Design review of a nanobody against a Saccharophagus degradans carrier domain

The surface this nanobody covers is mostly helical and rich in glutamate, with hydrophobic side chains among the acids and a short loop alongside. It belongs to a carrier domain-containing protein from Saccharophagus degradans. All structures and outcomes here are computed, and none has been measured in an experiment.

Target sequence: MSEEIKEVVAEIFIEVFEWDTLPPVESIDQSTISNWDSMKQLSLVTAIESEFEIAFSLDTAIAITSFNKAVEAVVAHLA

Starting nanobody: QVQLQESGGGLVQAGGSLRLSCAASGSTVSLNTMGWYRQAPGKEREFVAGIRILGFTDYADSVKGRFTISRDNAKNTVYLQMNSLKPEDTAVYYCAVLKRLRWGGLPPSEGDVEYWGQGTQVTVSS

Structure prediction before any mutation:
Amino acid sequence: MSEEIKEVVAEIFIEVFEWDTLPPVESIDQSTISNWDSMKQLSLVTAIESEFEIAFSLDTAIAITSFNKAVEAVVAHLA
Amino acid sequence: QVQLQESGGGLVQAGGSLRLSCAASGSTVSLNTMGWYRQAPGKEREFVAGIRILGFTDYADSVKGRFTISRDNAKNTVYLQMNSLKPEDTAVYYCAVLKRLRWGGLPPSEGDVEYWGQGTQVTVSS
Repeated sequence: MSEEIKEVVAEIFIEVFEWDTLPPVESIDQSTISNWDSMKQLSLVTAIESEFEIAFSLDTAIAITSFNKAVEAVVAHLA
Repeated sequence: QVQLQESGGGLVQAGGSLRLSCAASGSTVSLNTMGWYRQAPGKEREFVAGIRILGFTDYADSVKGRFTISRDNAKNTVYLQMNSLKPEDTAVYYCAVLKRLRWGGLPPSEGDVEYWGQGTQVTVSS
């Protein structure tokens, strides 16, 4: 379950950020990724909500600031 | 343009082993879900094995425990190690780049393929 969620979240990150190379997932963080602005944040959250059919609270959406936090948010919501 | 070139097929006795290779160009193996499909005479193509972006693998029930999918990102190549081969494994084997798979979706089908290779024949004699 969580492994499959990670795969889907990784695909979403690649699509949203239009990457040609996947960085190590532990380095996928808002503080490290230079083009992770508010528009990218909105696109990322929206894509995750659409894919998993989730409606995140505002507090949760704001906290999705890394690959790991994105996965945690999805796992918590689907549990 | 995406090109997938399979190799490693041939004739082998039941119980034997083969390793298929798929060299990709125009598509990055490590950024895509890659798969192997096969088509036996008179049948539709069926999913055999897949490897996803972070390395999660999936197999058709008929090949679990006998086949192993892997990849070498430096060579941009996907492999299918086939052990304990049976006559029913006889088919043309195709390398594939899969479309993005949906959360909660069914096991991959032919319709989930974005690009196909040309195929390599595997024949398992009894």

Numbering runs sequentially along each chain and follows no antibody scheme. At the start, binder L31 in CDR1 lies against the target loop at D20, T21 and L22. CDR2 surrounds target E7, which is hydrogen bonded to the backbone of binder positions 53 to 56, while binder R52 pairs with target E11. In CDR3, R100 forms salt bridges with target E15 and E51, and R102 with E51. Binder W103 rests among target M1, E4, I5, E51, F52 and L78. Each mutant is made from the best nanobody so far, the working design, and compared with it.

The first mutant combines R52D, L54I and G55L in CDR2 and ranks far worse than the start. The complex cannot be modelled reliably, so its contacts are unknown. Aspartate puts a negative charge where arginine paired with target E11, isoleucine reshapes the side chain that met target K6, E7, A10 and V25, and leucine adds bulk to the turn around target E7. Any of these could be responsible.

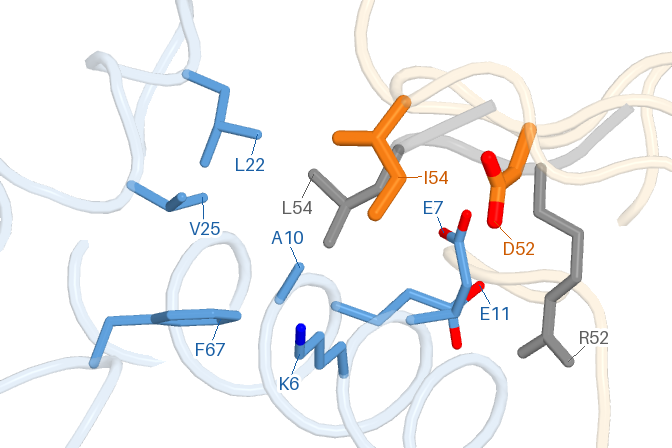
L54I and R52D laid onto the earlier pose, with old side chains in gray, new ones in orange and target residues, including K6, E7, A10 and E11, in blue. Here and below, any dashes link polar atoms that lie close in one sampled model; some don't hold up in repeat predictions, and the text doesn't count them.

F56Y with R100F is predicted to impair binding. Binder Y56 keeps the backbone hydrogen bond to target E7 but no longer lies against target E3. In CDR3, F100 touches target E11 and E51, yet cannot make the salt bridges that arginine made with E15 and E51. Losing a positive charge among these acids is a likely cost, although the two edits are not separated.

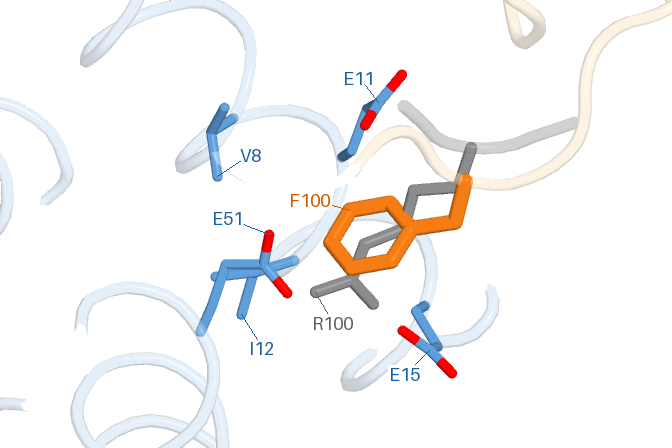
R100F beside target V8, E11, I12, E15 and E51.

Pairing G55P with R100K gives a much worse ranking. Binder K100 retains the salt bridge to target E15 but gives up E51 and E11. Proline lacks a backbone amide hydrogen, and binder position 55 loses its bond to target E7. The changes spread: binder F56 also loses its bond to E7, binder R52 its bridge to target E11, and binder L31 its contact with target L22. Binder L54 now meets L22, and binder L101 meets target E7 and V8. This pattern suggests that proline distorts CDR2, though the lysine may contribute.

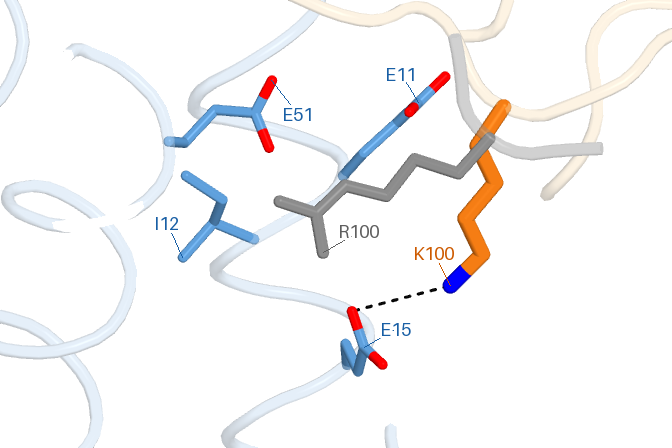
R100K with target E11, I12, E15 and E51.

R102K alone leaves predicted binding essentially unchanged, and the working design keeps its arginine. That CDR3 arginine forms a salt bridge with target E51, whereas lysine only grazes it. The bridge seems to add little, perhaps because binder R100 already pairs with the same glutamate and lysine preserves the loop's charge.

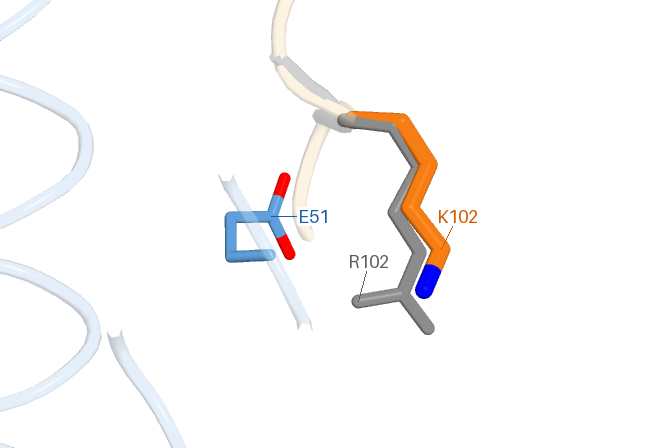
R102K next to target E51.

The mutant carrying F56S and G104R ranks better. Binder S56 gives up the ring's contact with target E3, keeps the backbone bond to target E7 and adds a hydrogen bond to E7, for which a small hydroxyl side chain is well suited. Binder R104 in CDR3 makes no consistent contact, and binder R102 loses its bridge to target E51. The new bond is a plausible source of the gain, but extra positive charge near an acidic surface could also help. Both edits enter the working design.

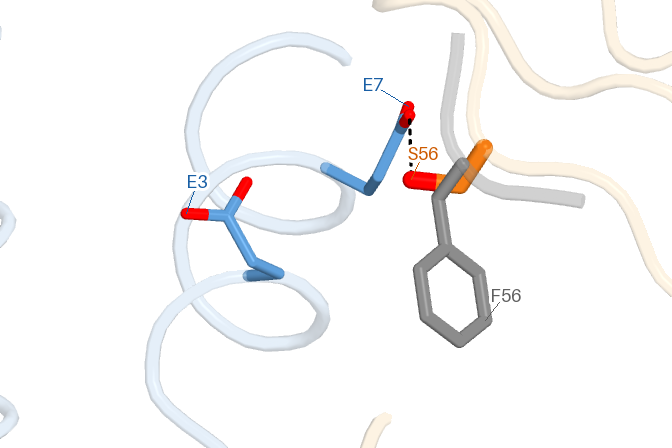
F56S with target E3 and E7.

On this background, W103F is predicted to impair binding and is not kept. Like tryptophan, phenylalanine lies against target E4, I5, F52 and L78 and holds a backbone hydrogen bond to target E51. It picks up target V8 but loses the packing against E51. The smaller ring may fill this largely hydrophobic patch less well with the loop as it stands.

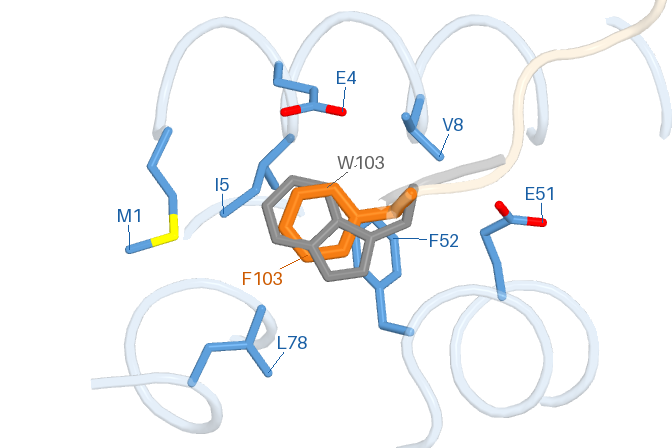
W103F among target M1, E4, I5, V8, E51, F52 and L78.

Together, I53P, S56T and W103Q rank far worse. No dependable placement on the target emerges, so only the old contacts offer clues. Binder I53 lay against target E11 and I14 and bonded through its backbone to target E7, a bond proline could not donate. Threonine keeps a hydroxyl at binder position 56 but adds a branch, and glutamine brings a polar group to target I5, F52 and L78. How the loss divides among them is unclear.

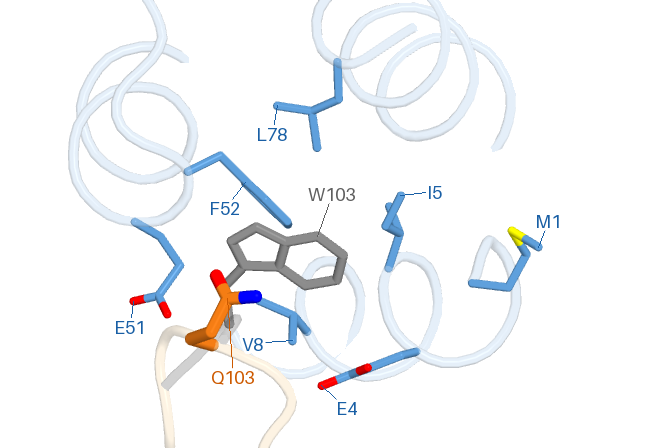
W103Q laid onto the earlier pose, near target I5, V8, E51, F52 and L78.

I53M with S56P is predicted to impair binding greatly. Again the nanobody's position is too uncertain for new contacts to be read. Proline at binder position 56 removes both the hydroxyl and the backbone amide hydrogen available to target E7, which could loosen the whole turn. Methionine puts a longer, more flexible chain by target E11 and I14, and its own effect is unknown.

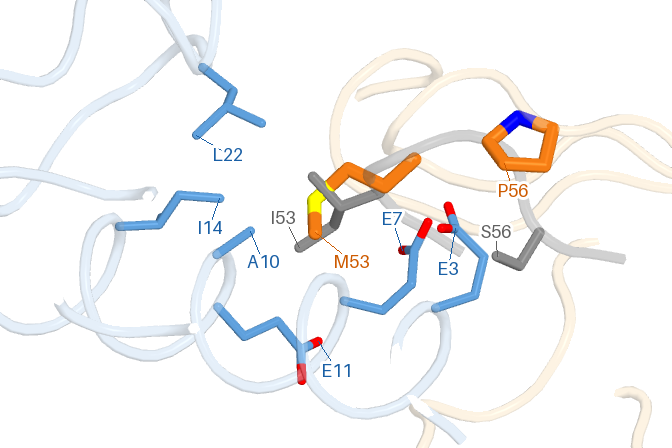
I53M and S56P with target E3, E7, A10, E11, I14 and L22.

The single edit R52A ranks far worse. Alanine still touches target E7, but the salt bridge to target E11 is gone, and a restored bridge from binder R102 to target E51 does not make up for it. Because nothing else is edited, this is direct evidence for the importance of binder R52, probably because its long, positive side chain offsets the neighbouring acids E7 and E11 on the target.

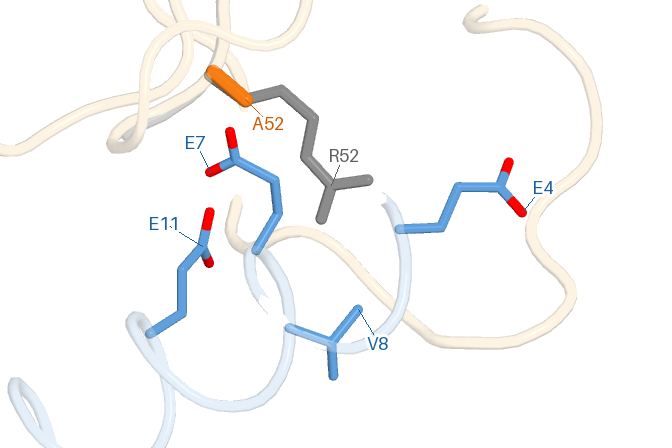
R52A facing target E4, E7, V8 and E11.

Combining R100L and W103K in CDR3 sharply impairs predicted binding. Binder L100 touches only target E11, with no bridges to E15 or E51. Binder K103 merely brushes target E4 and E51, leaving I5, F52 and L78 and losing the backbone bond to E51. Although the target is acidic, a positive charge is apparently no substitute for a ring on this patch. Both edits shed contacts, so the loss cannot be assigned to either alone.

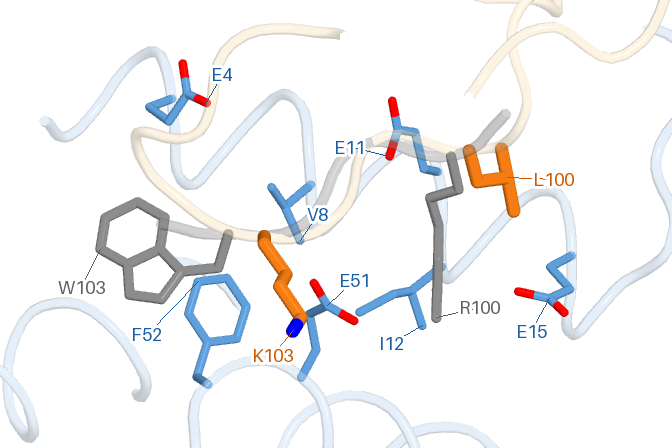
W103K and R100L with target residues including E4, E11, E15, E51 and F52.

A mutant with L54K, L101Q and R102P also ranks much worse. It yields no trustworthy model of the complex. Binder L101 and R102 had only marginal contact with the target, whereas binder L54 was seated against target K6, E7, A10 and V25. Lysine there would bring a charge to a partly nonpolar site beside target K6, and proline could separately bend CDR3 just ahead of W103. Both explanations remain conjecture.

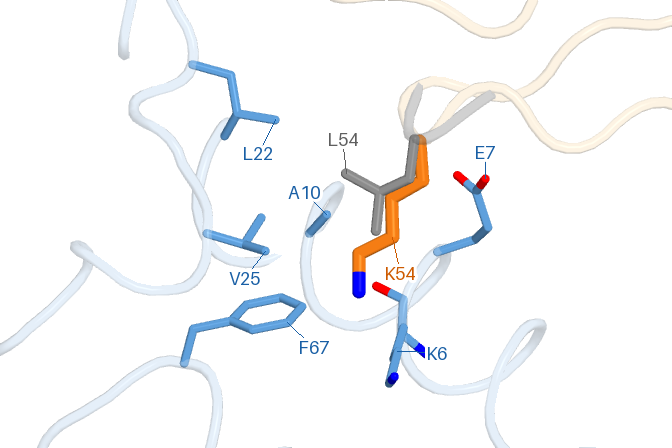
L54K laid onto the earlier pose, among target K6, E7, A10, L22, V25 and F67.

By itself, L54F is predicted to impair binding severely. Phenylalanine keeps leucine's contacts with target K6, E7, A10 and V25, along with the backbone bond to E7, and also reaches target L22 and F67. The contacts do not explain the drop. The rigid ring may fit awkwardly, and touching more of the target evidently does not guarantee a better design.

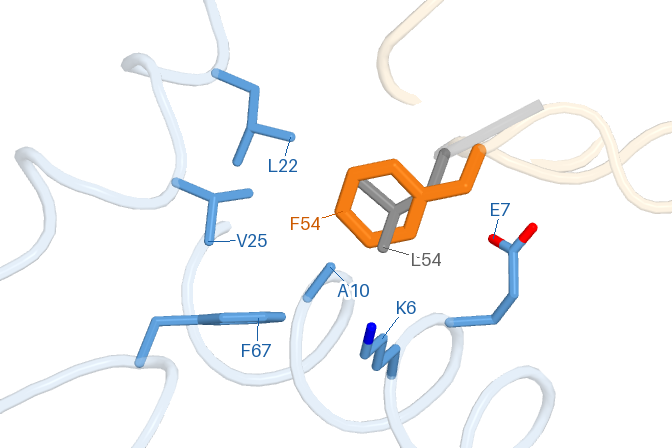
L54F among target K6, E7, A10, L22, V25 and F67.

I53V is predicted to improve binding and joins the working design. Valine, one carbon smaller, retains the backbone bond to target E7 and the contact with target I14, while packing against target E11 drops out of this model. No new contact accounts for the gain. A shorter branched side chain may simply sit more easily against the helix.

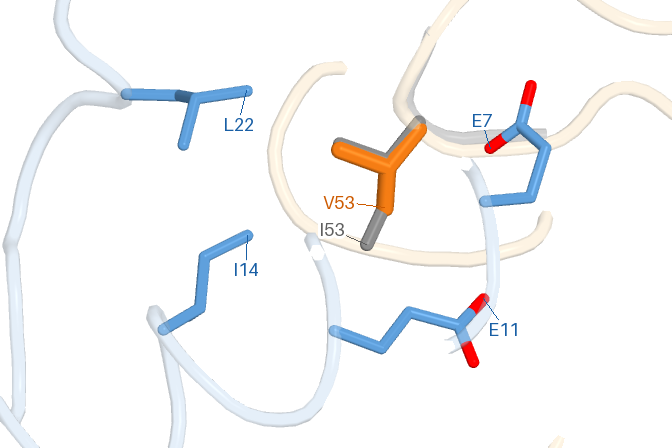
I53V beside target E7, E11, I14 and L22.

With L31T, L101P and W103F, the nanobody ranks better, and all three edits are carried forward. Binder T31 stays against target I14, D20 and T21 but leaves L22. Binder P101, like the leucine before it, hardly meets the target. Binder F103 exchanges target M1 for V8 and this time keeps its packing on target E51, while binder R104 gains a backbone hydrogen bond to target E4. Since W103F alone ranked worse earlier, its surroundings appear to matter. Proline may hold CDR3 in a shape that suits the smaller ring, but no single edit can be credited.

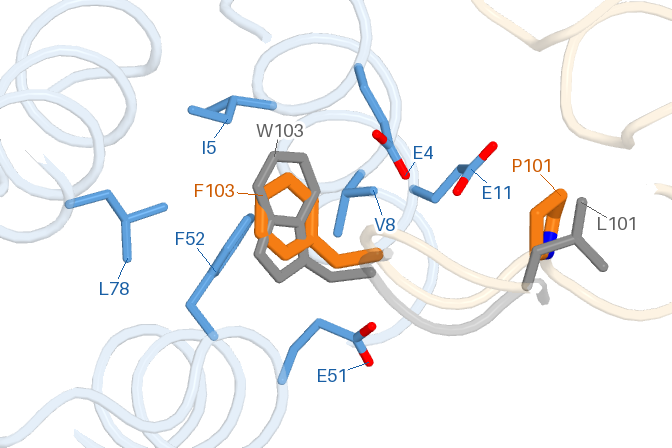
W103F and L101P with target E4, I5, V8, E11, E51, F52 and L78.

The combination of V53K, L54V and P101H ranks far below the new working design. Its binding position cannot be established with confidence. Before the edits, binder V53 lies against target I14 and, once more, E11, and binder L54 against target K6, E7 and A10. Lysine may suit I14 poorly, valine may lack leucine's reach, and histidine removes whatever restraint proline gave CDR3.

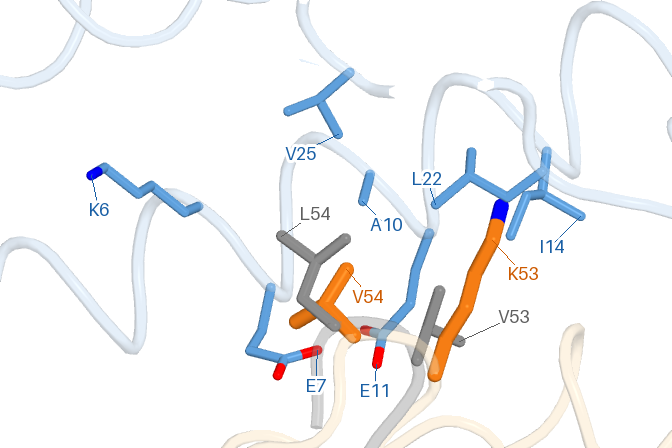
L54V and V53K laid onto the earlier pose, near target K6, E7, A10, E11 and I14.

R100G is predicted to impair binding. Without a side chain, the position loses its salt bridges to target E15 and E51 and only skims target E11. Binder R102 also loses the bridge to E51 that it has regained in the working design. Binder P101 now rests on target E11, I12 and E51, but that packing seems a poor exchange for the charge pairs, and glycine may loosen the loop as well.

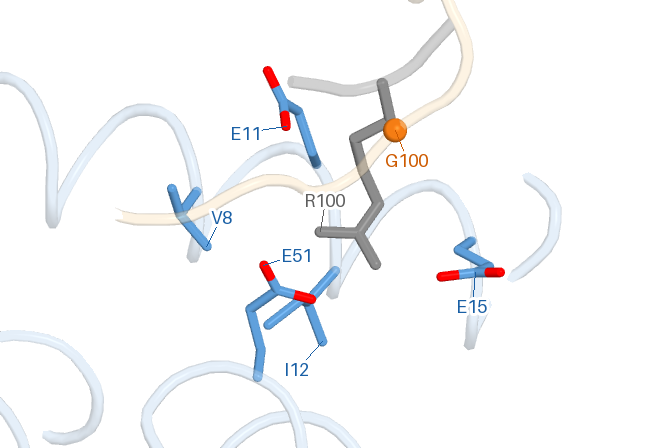
R100G with target V8, E11, I12, E15 and E51.

S56I ranks worse, so serine stays. Isoleucine keeps the backbone bond to target E7 and touches target E3, much as the original phenylalanine did, but it cannot make serine's side-chain hydrogen bond to E7. This supports the inference that a hydroxyl is worth more here than hydrophobic bulk.

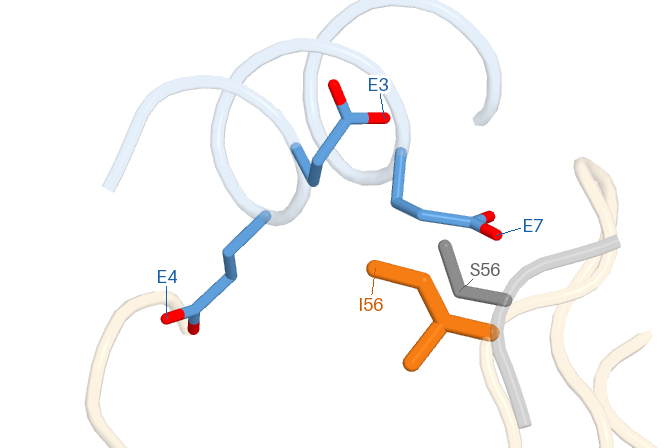
S56I next to target E3, E4 and E7.

The best design overall carries L31T, I53V, F56S, L101P, W103F and G104R. It ranks far better than the starting nanobody, and its interface is predicted with confidence.

Final nanobody: QVQLQESGGGLVQAGGSLRLSCAASGSTVSTNTMGWYRQAPGKEREFVAGIRVLGSTDYADSVKGRFTISRDNAKNTVYLQMNSLKPEDTAVYYCAVLKRPRFRGLPPSEGDVEYWGQGTQVTVSS

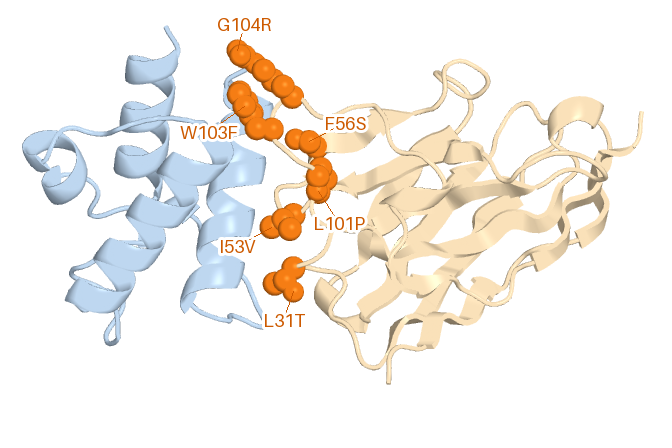
The whole final complex, with the target in pale blue, the binder in pale orange and side chains that differ from the start as orange spheres.

The predictions favor a binder that wraps target E7 in backbone hydrogen bonds from CDR2 and meets the nearby glutamates with arginine. Binder R52, paired with target E11, and binder R100, paired with target E15 and E51, both have support from single edits, while binder position 102 tolerates lysine. Within CDR2, the preferred side chains are modest in size: valine at 53 against target I14, leucine at 54 against target A10, glycine at 55, and serine at 56 for its bond to E7. Binder position 103 does best with an aromatic ring over target I5, F52 and L78, either tryptophan or, in the company of binder T31 and P101, phenylalanine.

The predictions argue against removing the arginine at binder position 52 or 100, enlarging 54 to phenylalanine, or trading the hydroxyl at 56 for a hydrophobic group. They also disfavor proline at binder 53, 55 or 56, lysine at 53 or 54, and polar or charged side chains at 103, although that evidence comes only from mutants with several edits.